Researcher: The target, a HAT C-terminal dimerisation domain-containing protein from Brassicaceae, presents a mostly helical surface where oily side chains sit among charged and amide groups. How can a 69-residue minibinder cover the former without stranding the latter away from water?

The target sequence: MEDDFIDPRKPRKKTNITNLHHYQVNCFYTVLDMELQEFNGRFNEVNSELLVCRSALSPTASFCEFDKEKLLRLAKFYPEDFSVMECISLKQQLDIYIDNVRGDERFADLKHLGDLSRLMVETKKHLSQPLVYRLLKLSLT

The starting binder: DPAEPKFKEAARMEEEARRMTIRAKKNGNSTLFRIYRSFYYSYRSVRKRFFMGMKIVEKLEEEEERAHH

The predicted pose of the binder on its target:
């Protein structure tokens, strides 16, 4: 029977080209998705580092999250606002700052950085530890 | 069509990076400005390439439709 030998009239050349194009697009999408996921990972990493370092300014629970090393790292995100010498001075100011605010009842019940900033001005601690205040102001945005 | 969720994800991330770039500029933070601007251009490139692939697939599907006639 002539029908035993199937002779499809579809041009094999066109079908192979179409299948090749679909394969090429799928490979393109795969590479592009890998790039997208890599960018997402790096983007989240930057934002997480900023969040972690910024949390060390929080006055919550008698400044329980205070961490001088995190705040020094945070200052390095603002190189136009903190020179090398100012970072050295900031380290000393942070030591004085944390003992001072933990020993001050006016700072005992703060929860937000905005309230902390306002109280520092009201009590004139922004003049005593100006680099700490600068770091706090930069972090509020 | 199968790439549409990824195209939209890239567009969302492009917009987020754009907003962070503008905020860093307003704050005078040149380090964060350069970092977020780099992300903005990266996501913009990914978005545009997903869009290009979607147009290619649309064209291939149209050619396959006509080939059935």

Modeller: All structures and binding effects here are computed predictions, not measurements. Mutations always refer to the binder, and each design is built on and compared with the current lead.

Researcher: Could N29->K, Y43->M, F50->V and E64->G boost binding?

Modeller: No, they are predicted to reduce it. In the binder's second helix, Y43 touches target L36, F39, N40 and F43, whereas methionine reaches only F39. Valine loses target Y29, and glycine loses target T18 and H22. The loop lysine's new contacts apparently cannot compensate.

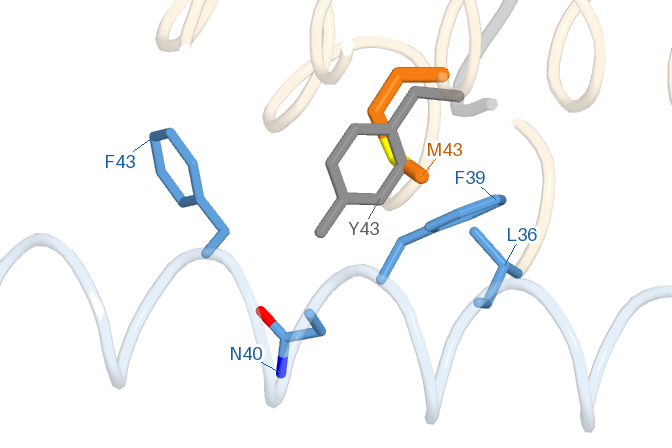
Y43->M, with the old side chain gray, the new one orange, and target L36, F39, N40 and F43 blue. In every panel, a dashed line is a polar contact in that particular model; the text follows the consensus of the predictions, so the two can differ.

Researcher: Is F39->N with R49->E a neutral change?

Modeller: Yes, neutral in the predictions, so the starting design stays. Asparagine keeps target F43 but loses R42 and V46, while glutamate gives up the salt bridge to target E35. The contacts don't explain why this costs so little.

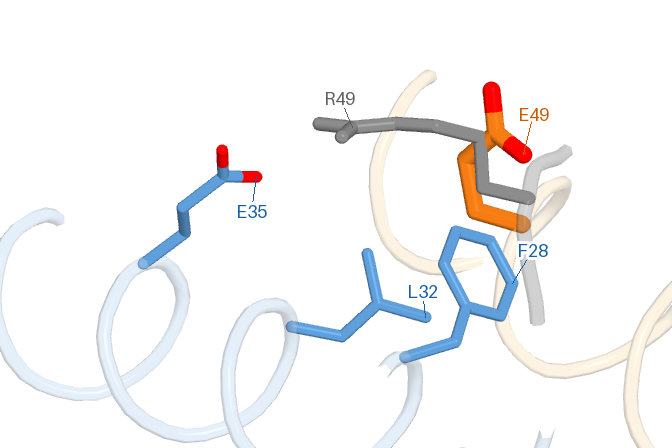
R49->E beside target F28, L32 and E35.

Researcher: Do S42->D, F50->Y and L60->I strengthen or weaken the complex?

Modeller: They strengthen the modelled complex, making this the current lead. Tyrosine keeps the ring against target Y29 and L32 and adds hydrogen bonds to target D33. The other two positions keep their partners, so the hydroxyl is a plausible contributor, though not isolated here.

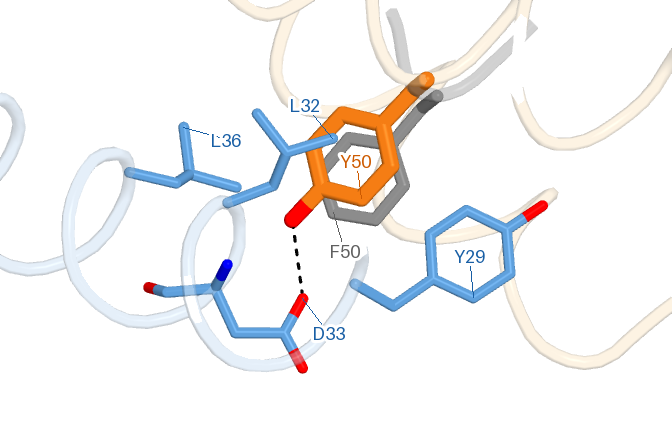
F50->Y beside target Y29, L32, D33 and L36.

Researcher: Is the E9->W, M13->Y, E16->I variant an improvement?

Modeller: No, a predicted regression. These first-helix positions still touch target L36 or F43, but tryptophan loses glutamate's hydrogen bond to target N40. Extra hydrophobic bulk seems a poor exchange for that polar contact.

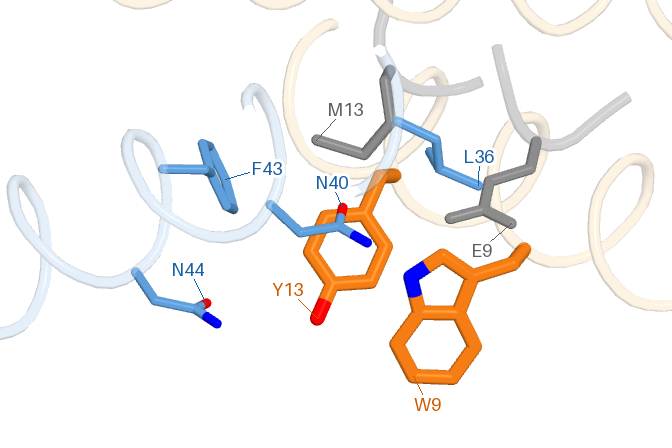
E9->W and M13->Y beside target L36, N40, F43 and N44.

Researcher: Could E16->Y, I35->S and I60->F boost binding?

Modeller: No, predicted binding drops sharply. Binder I35 rests against target V46 and F77, and the small, polar serine holds neither, probably leaving that oily patch uncovered. Tyrosine still meets target F43, while phenylalanine trades target H22 for V25.

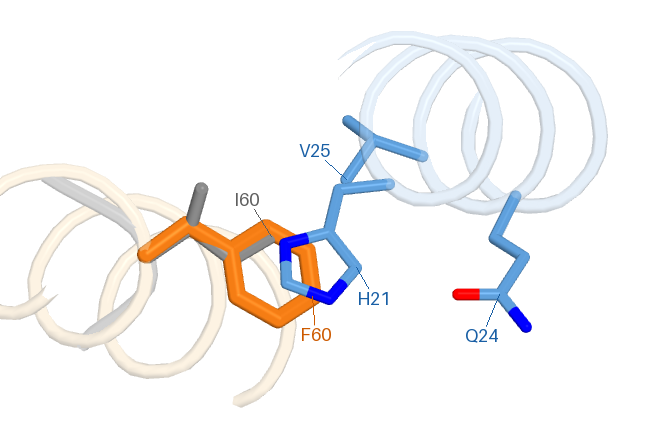
I60->F beside target H21, Q24 and V25, with the old binder laid onto the new pose.

Researcher: Are Y50->F, F51->Y and I60->L neutral together?

Modeller: Yes, computed binding is about level, and the current lead stays. Phenylalanine loses the bonds to target D33 but still covers Y29 and L32, while binder position 51 makes no lasting contact either way. Reverting positions 50 and 60 costs little, which casts doubt on the hydroxyl's importance.

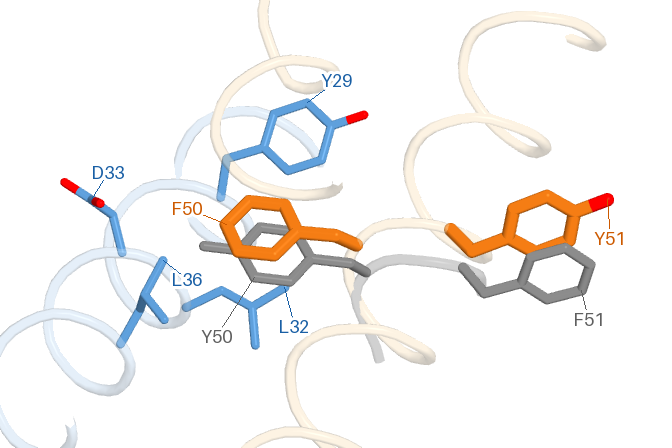
Y50->F and F51->Y, with target Y29, L32, D33 and L36.

Researcher: Do D1->S, L32->M and I56->F strengthen or weaken the complex?

Modeller: They are predicted to weaken it. Serine loses only a glancing contact with target Y29, methionine keeps target L50 and F77, and phenylalanine gains packing against target H21 and V25. These contacts offer no clear cause.

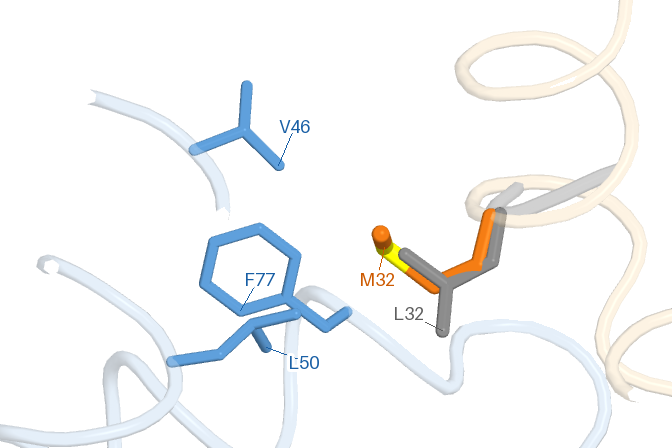
L32->M beside target V46, L50 and F77.

Researcher: Does the design with I35->W, Y50->S, M52->L and H68->K improve binding?

Modeller: No, predicted binding declines. Serine only grazes target L32, giving up tyrosine's contacts with Y29 and D33. Leucine loses target F28, and tryptophan, despite its size, loses target F77. Thinner hydrophobic coverage along the second helix is a likely cause.

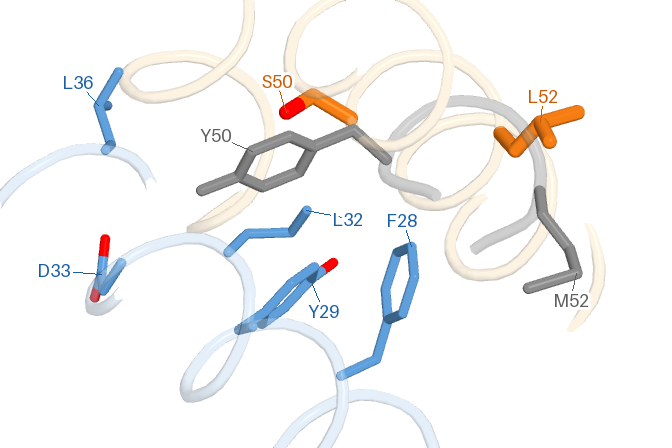
Y50->S and M52->L beside target F28, Y29, L32 and D33.

Researcher: Could T31->K with Y43->F boost binding?

Modeller: Yes, a boost is predicted, and both enter the current lead. At the start of the second helix, lysine keeps target F77 and P79 and adds a hydrogen bond to the backbone of target K76. Phenylalanine loses tyrosine's hydrogen bonds but retains its packing partners, suggesting that the ring is what matters.

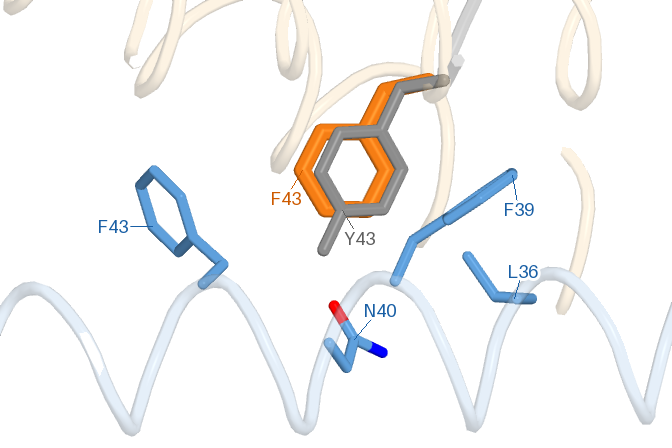
Y43->F beside target L36, F39, N40 and F43.

Researcher: Is combining S30->A, Y36->H, F43->W and G53->L neutral?

Modeller: No, it is predicted to be very detrimental, and no reliable bound arrangement emerges. In the current lead, binder S30, Y36 and G53 hydrogen-bond to target E80, N47 and Y29 respectively. Tryptophan or leucine may crowd the interface, but that is conjecture.

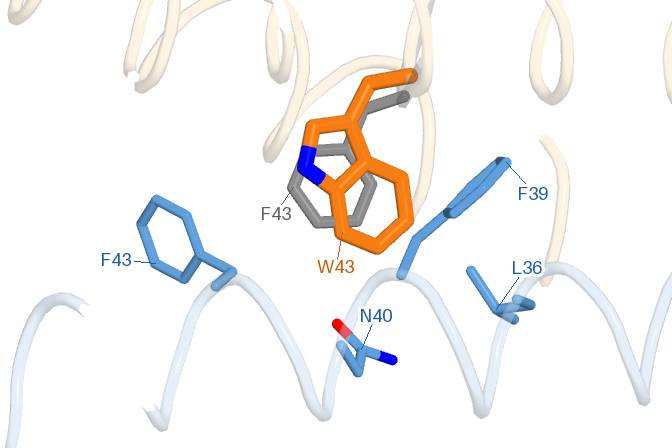
F43->W with target L36, F39, N40 and F43.

Researcher: Do Y50->F and I60->E strengthen or weaken the complex?

Modeller: Neither, by prediction, so they are not kept. Phenylalanine again preserves ring packing without hydrogen bonds to target D33, which regains a salt bridge with binder K6. Glutamate still lies against target H21, so position 60 appears to tolerate charge.

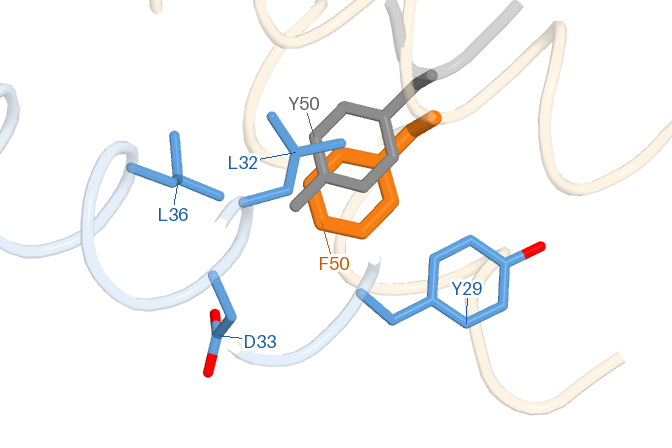
Y50->F beside target Y29, L32, D33 and L36.

Researcher: Is the Y36->H, M54->T, E64->R, H68->L variant an improvement?

Modeller: No, a large predicted regression. Binder Y36 lies against target F43 and hydrogen-bonds to N47, but the shorter histidine scarcely reaches either. Arginine loses the bond to target H22, while threonine preserves the backbone bond to target Y29. Either loss could matter.

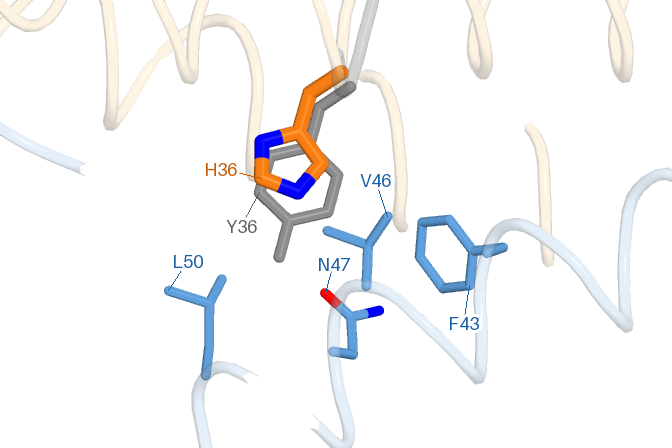
Y36->H beside target F43, V46, N47 and L50.

Researcher: Could A3->I, A17->T, L32->Y and R49->K boost binding?

Modeller: No, expected binding falls steeply. Binder L32 nestles against target L50 and F77, whereas tyrosine merely brushes F77, perhaps being too large or polar to fit. Lysine keeps the salt bridge to target E35 but loses F28, and binder S30 loses its bond to target E80.

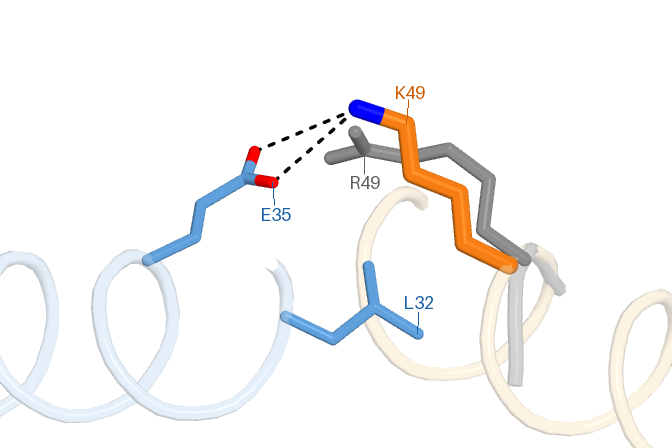
R49->K beside target L32 and E35, with the old binder laid onto the new pose.

Researcher: Are M13->Q, N29->H, F43->Y and R49->A neutral as a set?

Modeller: No, they are predicted to be beneficial, giving a new current lead. Glutamine and tyrosine both hydrogen-bond to target N40 while keeping their packing, which may satisfy an amide flanked by oily residues. Histidine stays against target Y78. Alanine forfeits the salt bridge to target E35, which again looks dispensable.

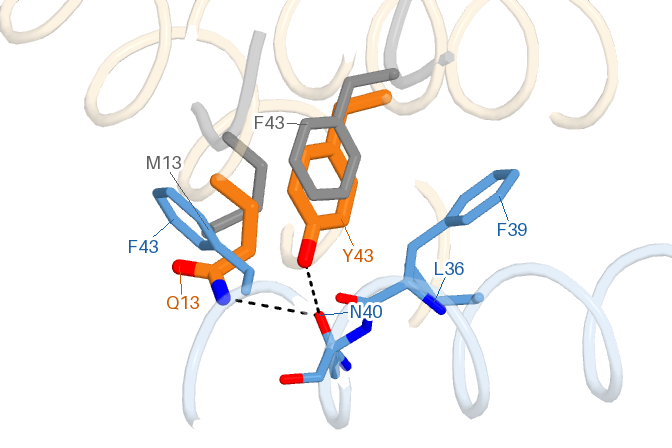
F43->Y and M13->Q beside target L36, F39, N40 and F43.

Researcher: Do K31->R and Y43->D strengthen or weaken the complex?

Modeller: They greatly weaken it in the predictions, leaving no trustworthy placement. Aspartate would put a charge where a ring covers target L36, F39 and F43, probably at a heavy cost in lost hydration. Arginine's share cannot be separated.

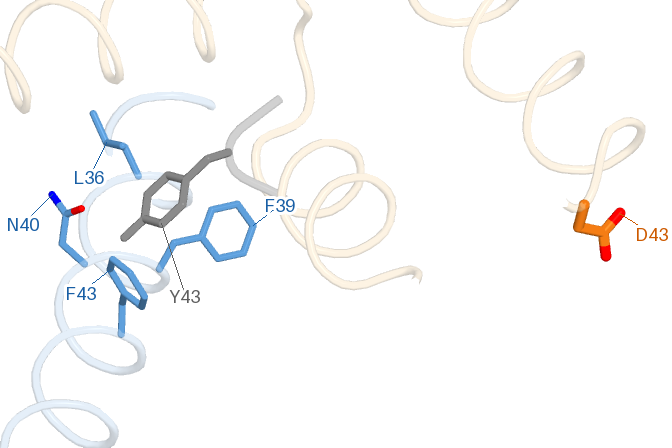
Y43->D with target L36, F39, N40 and F43, the variant laid onto the earlier design's pose.

Researcher: Does the Q13->R, N27->I, L32->H design improve binding?

Modeller: No, computed binding is far poorer. Arginine keeps a bond to target N40, but histidine loses target F77, and neighbouring binder K31 loses target K76 and F77. A polar ring seems ill suited to leucine's hydrophobic niche.

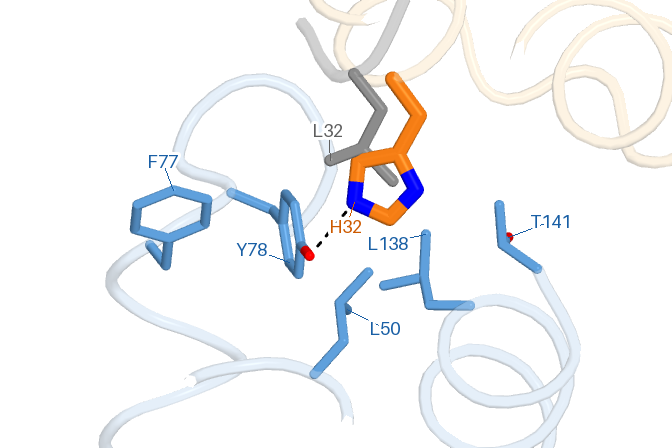
L32->H beside target L50, F77 and Y78.

Researcher: Could A3->M, Y36->F and D42->W boost binding?

Modeller: No, a reduction is predicted. Phenylalanine gains target L50 but cannot hydrogen-bond to N47, and tryptophan finds no partner beyond target F39. Binder Q13 also loses its bond to target N40. Added packing apparently fails to repay the lost polar contacts.

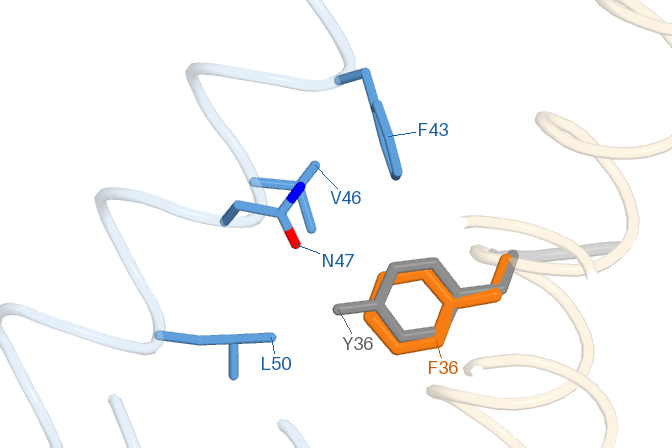
Y36->F beside target F43, V46, N47 and L50.

Researcher: Is the combination of H29->V, S30->N, Y43->I and M52->E neutral?

Modeller: No, it is highly detrimental to predicted binding, and the binder cannot be placed with confidence. Branched isoleucine may not replace the ring's broad contact, and glutamate would bring charge beside target F28. The former contacts of positions 29 and 30, target Y78 and E80, could suffer too.

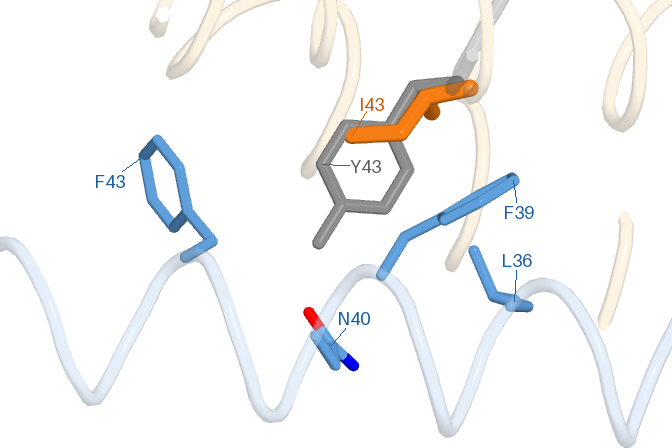
Y43->I with target L36, F39, N40 and F43.

Researcher: Do D42->A and Y43->F strengthen or weaken the complex?

Modeller: Neither, as modelled, so the current lead stands. Alanine still touches target F39, and phenylalanine keeps tyrosine's packing without its hydrogen bonds. Once more, the ring seems to count for more than the hydroxyl.

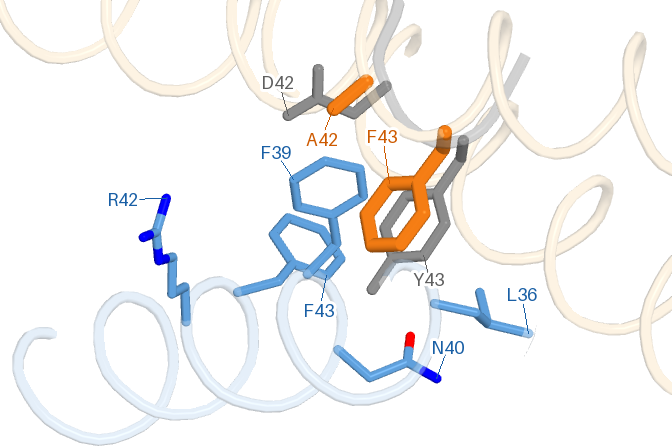
Y43->F and D42->A beside target L36, F39, N40, R42 and F43.

Researcher: Which design is best overall?

Modeller: The one carrying M13->Q, N29->H, T31->K, S42->D, R49->A, F50->Y and L60->I. It is predicted to bind far better than the start, with a confidently modelled interface.

Its sequence: DPAEPKFKEAARQEEEARRMTIRAKKNGHSKLFRIYRSFYYDYRSVRKAYFMGMKIVEKIEEEEERAHH

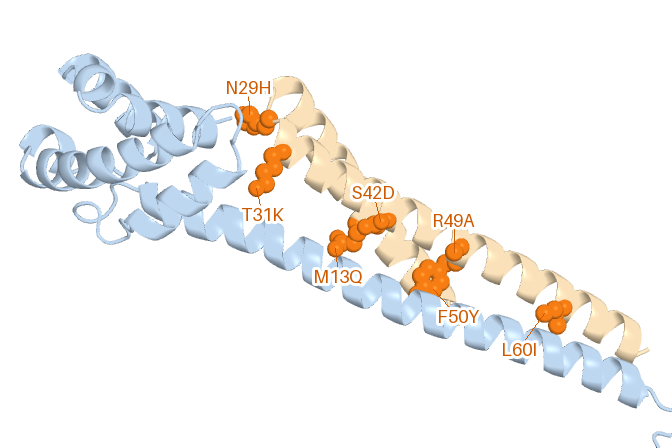
The final complex, with the target pale blue, the binder pale orange and side chains that differ from the start as orange spheres.

Researcher: What does this target want from a binder?

Modeller: The predictions favor a long helix laying hydrophobic side chains along the site, although grouped mutations make each preference an inference. Binder positions 43 and 50 suit tyrosine or phenylalanine, the first against target L36, F39, N40 and F43, the second against target Y29 and L32. Binder L32 and I35 supply aliphatic cover for target V46, L50 and F77.

Around that core, the favored polar contacts join binder Y36 to target N47, binder Q13 to target N40, binder S30 to target E80, and binder K31 to the backbone of target K76. Binder positions 42, 49 and 60 tolerate several side chains, though designs with large rings at 42 or 60 fare worse.

The predictions argue against removing the ring at 43 or 50, replacing binder L32, I35 or Y36, and adding bulk for its own sake: every design introducing tryptophan has poorer predicted binding.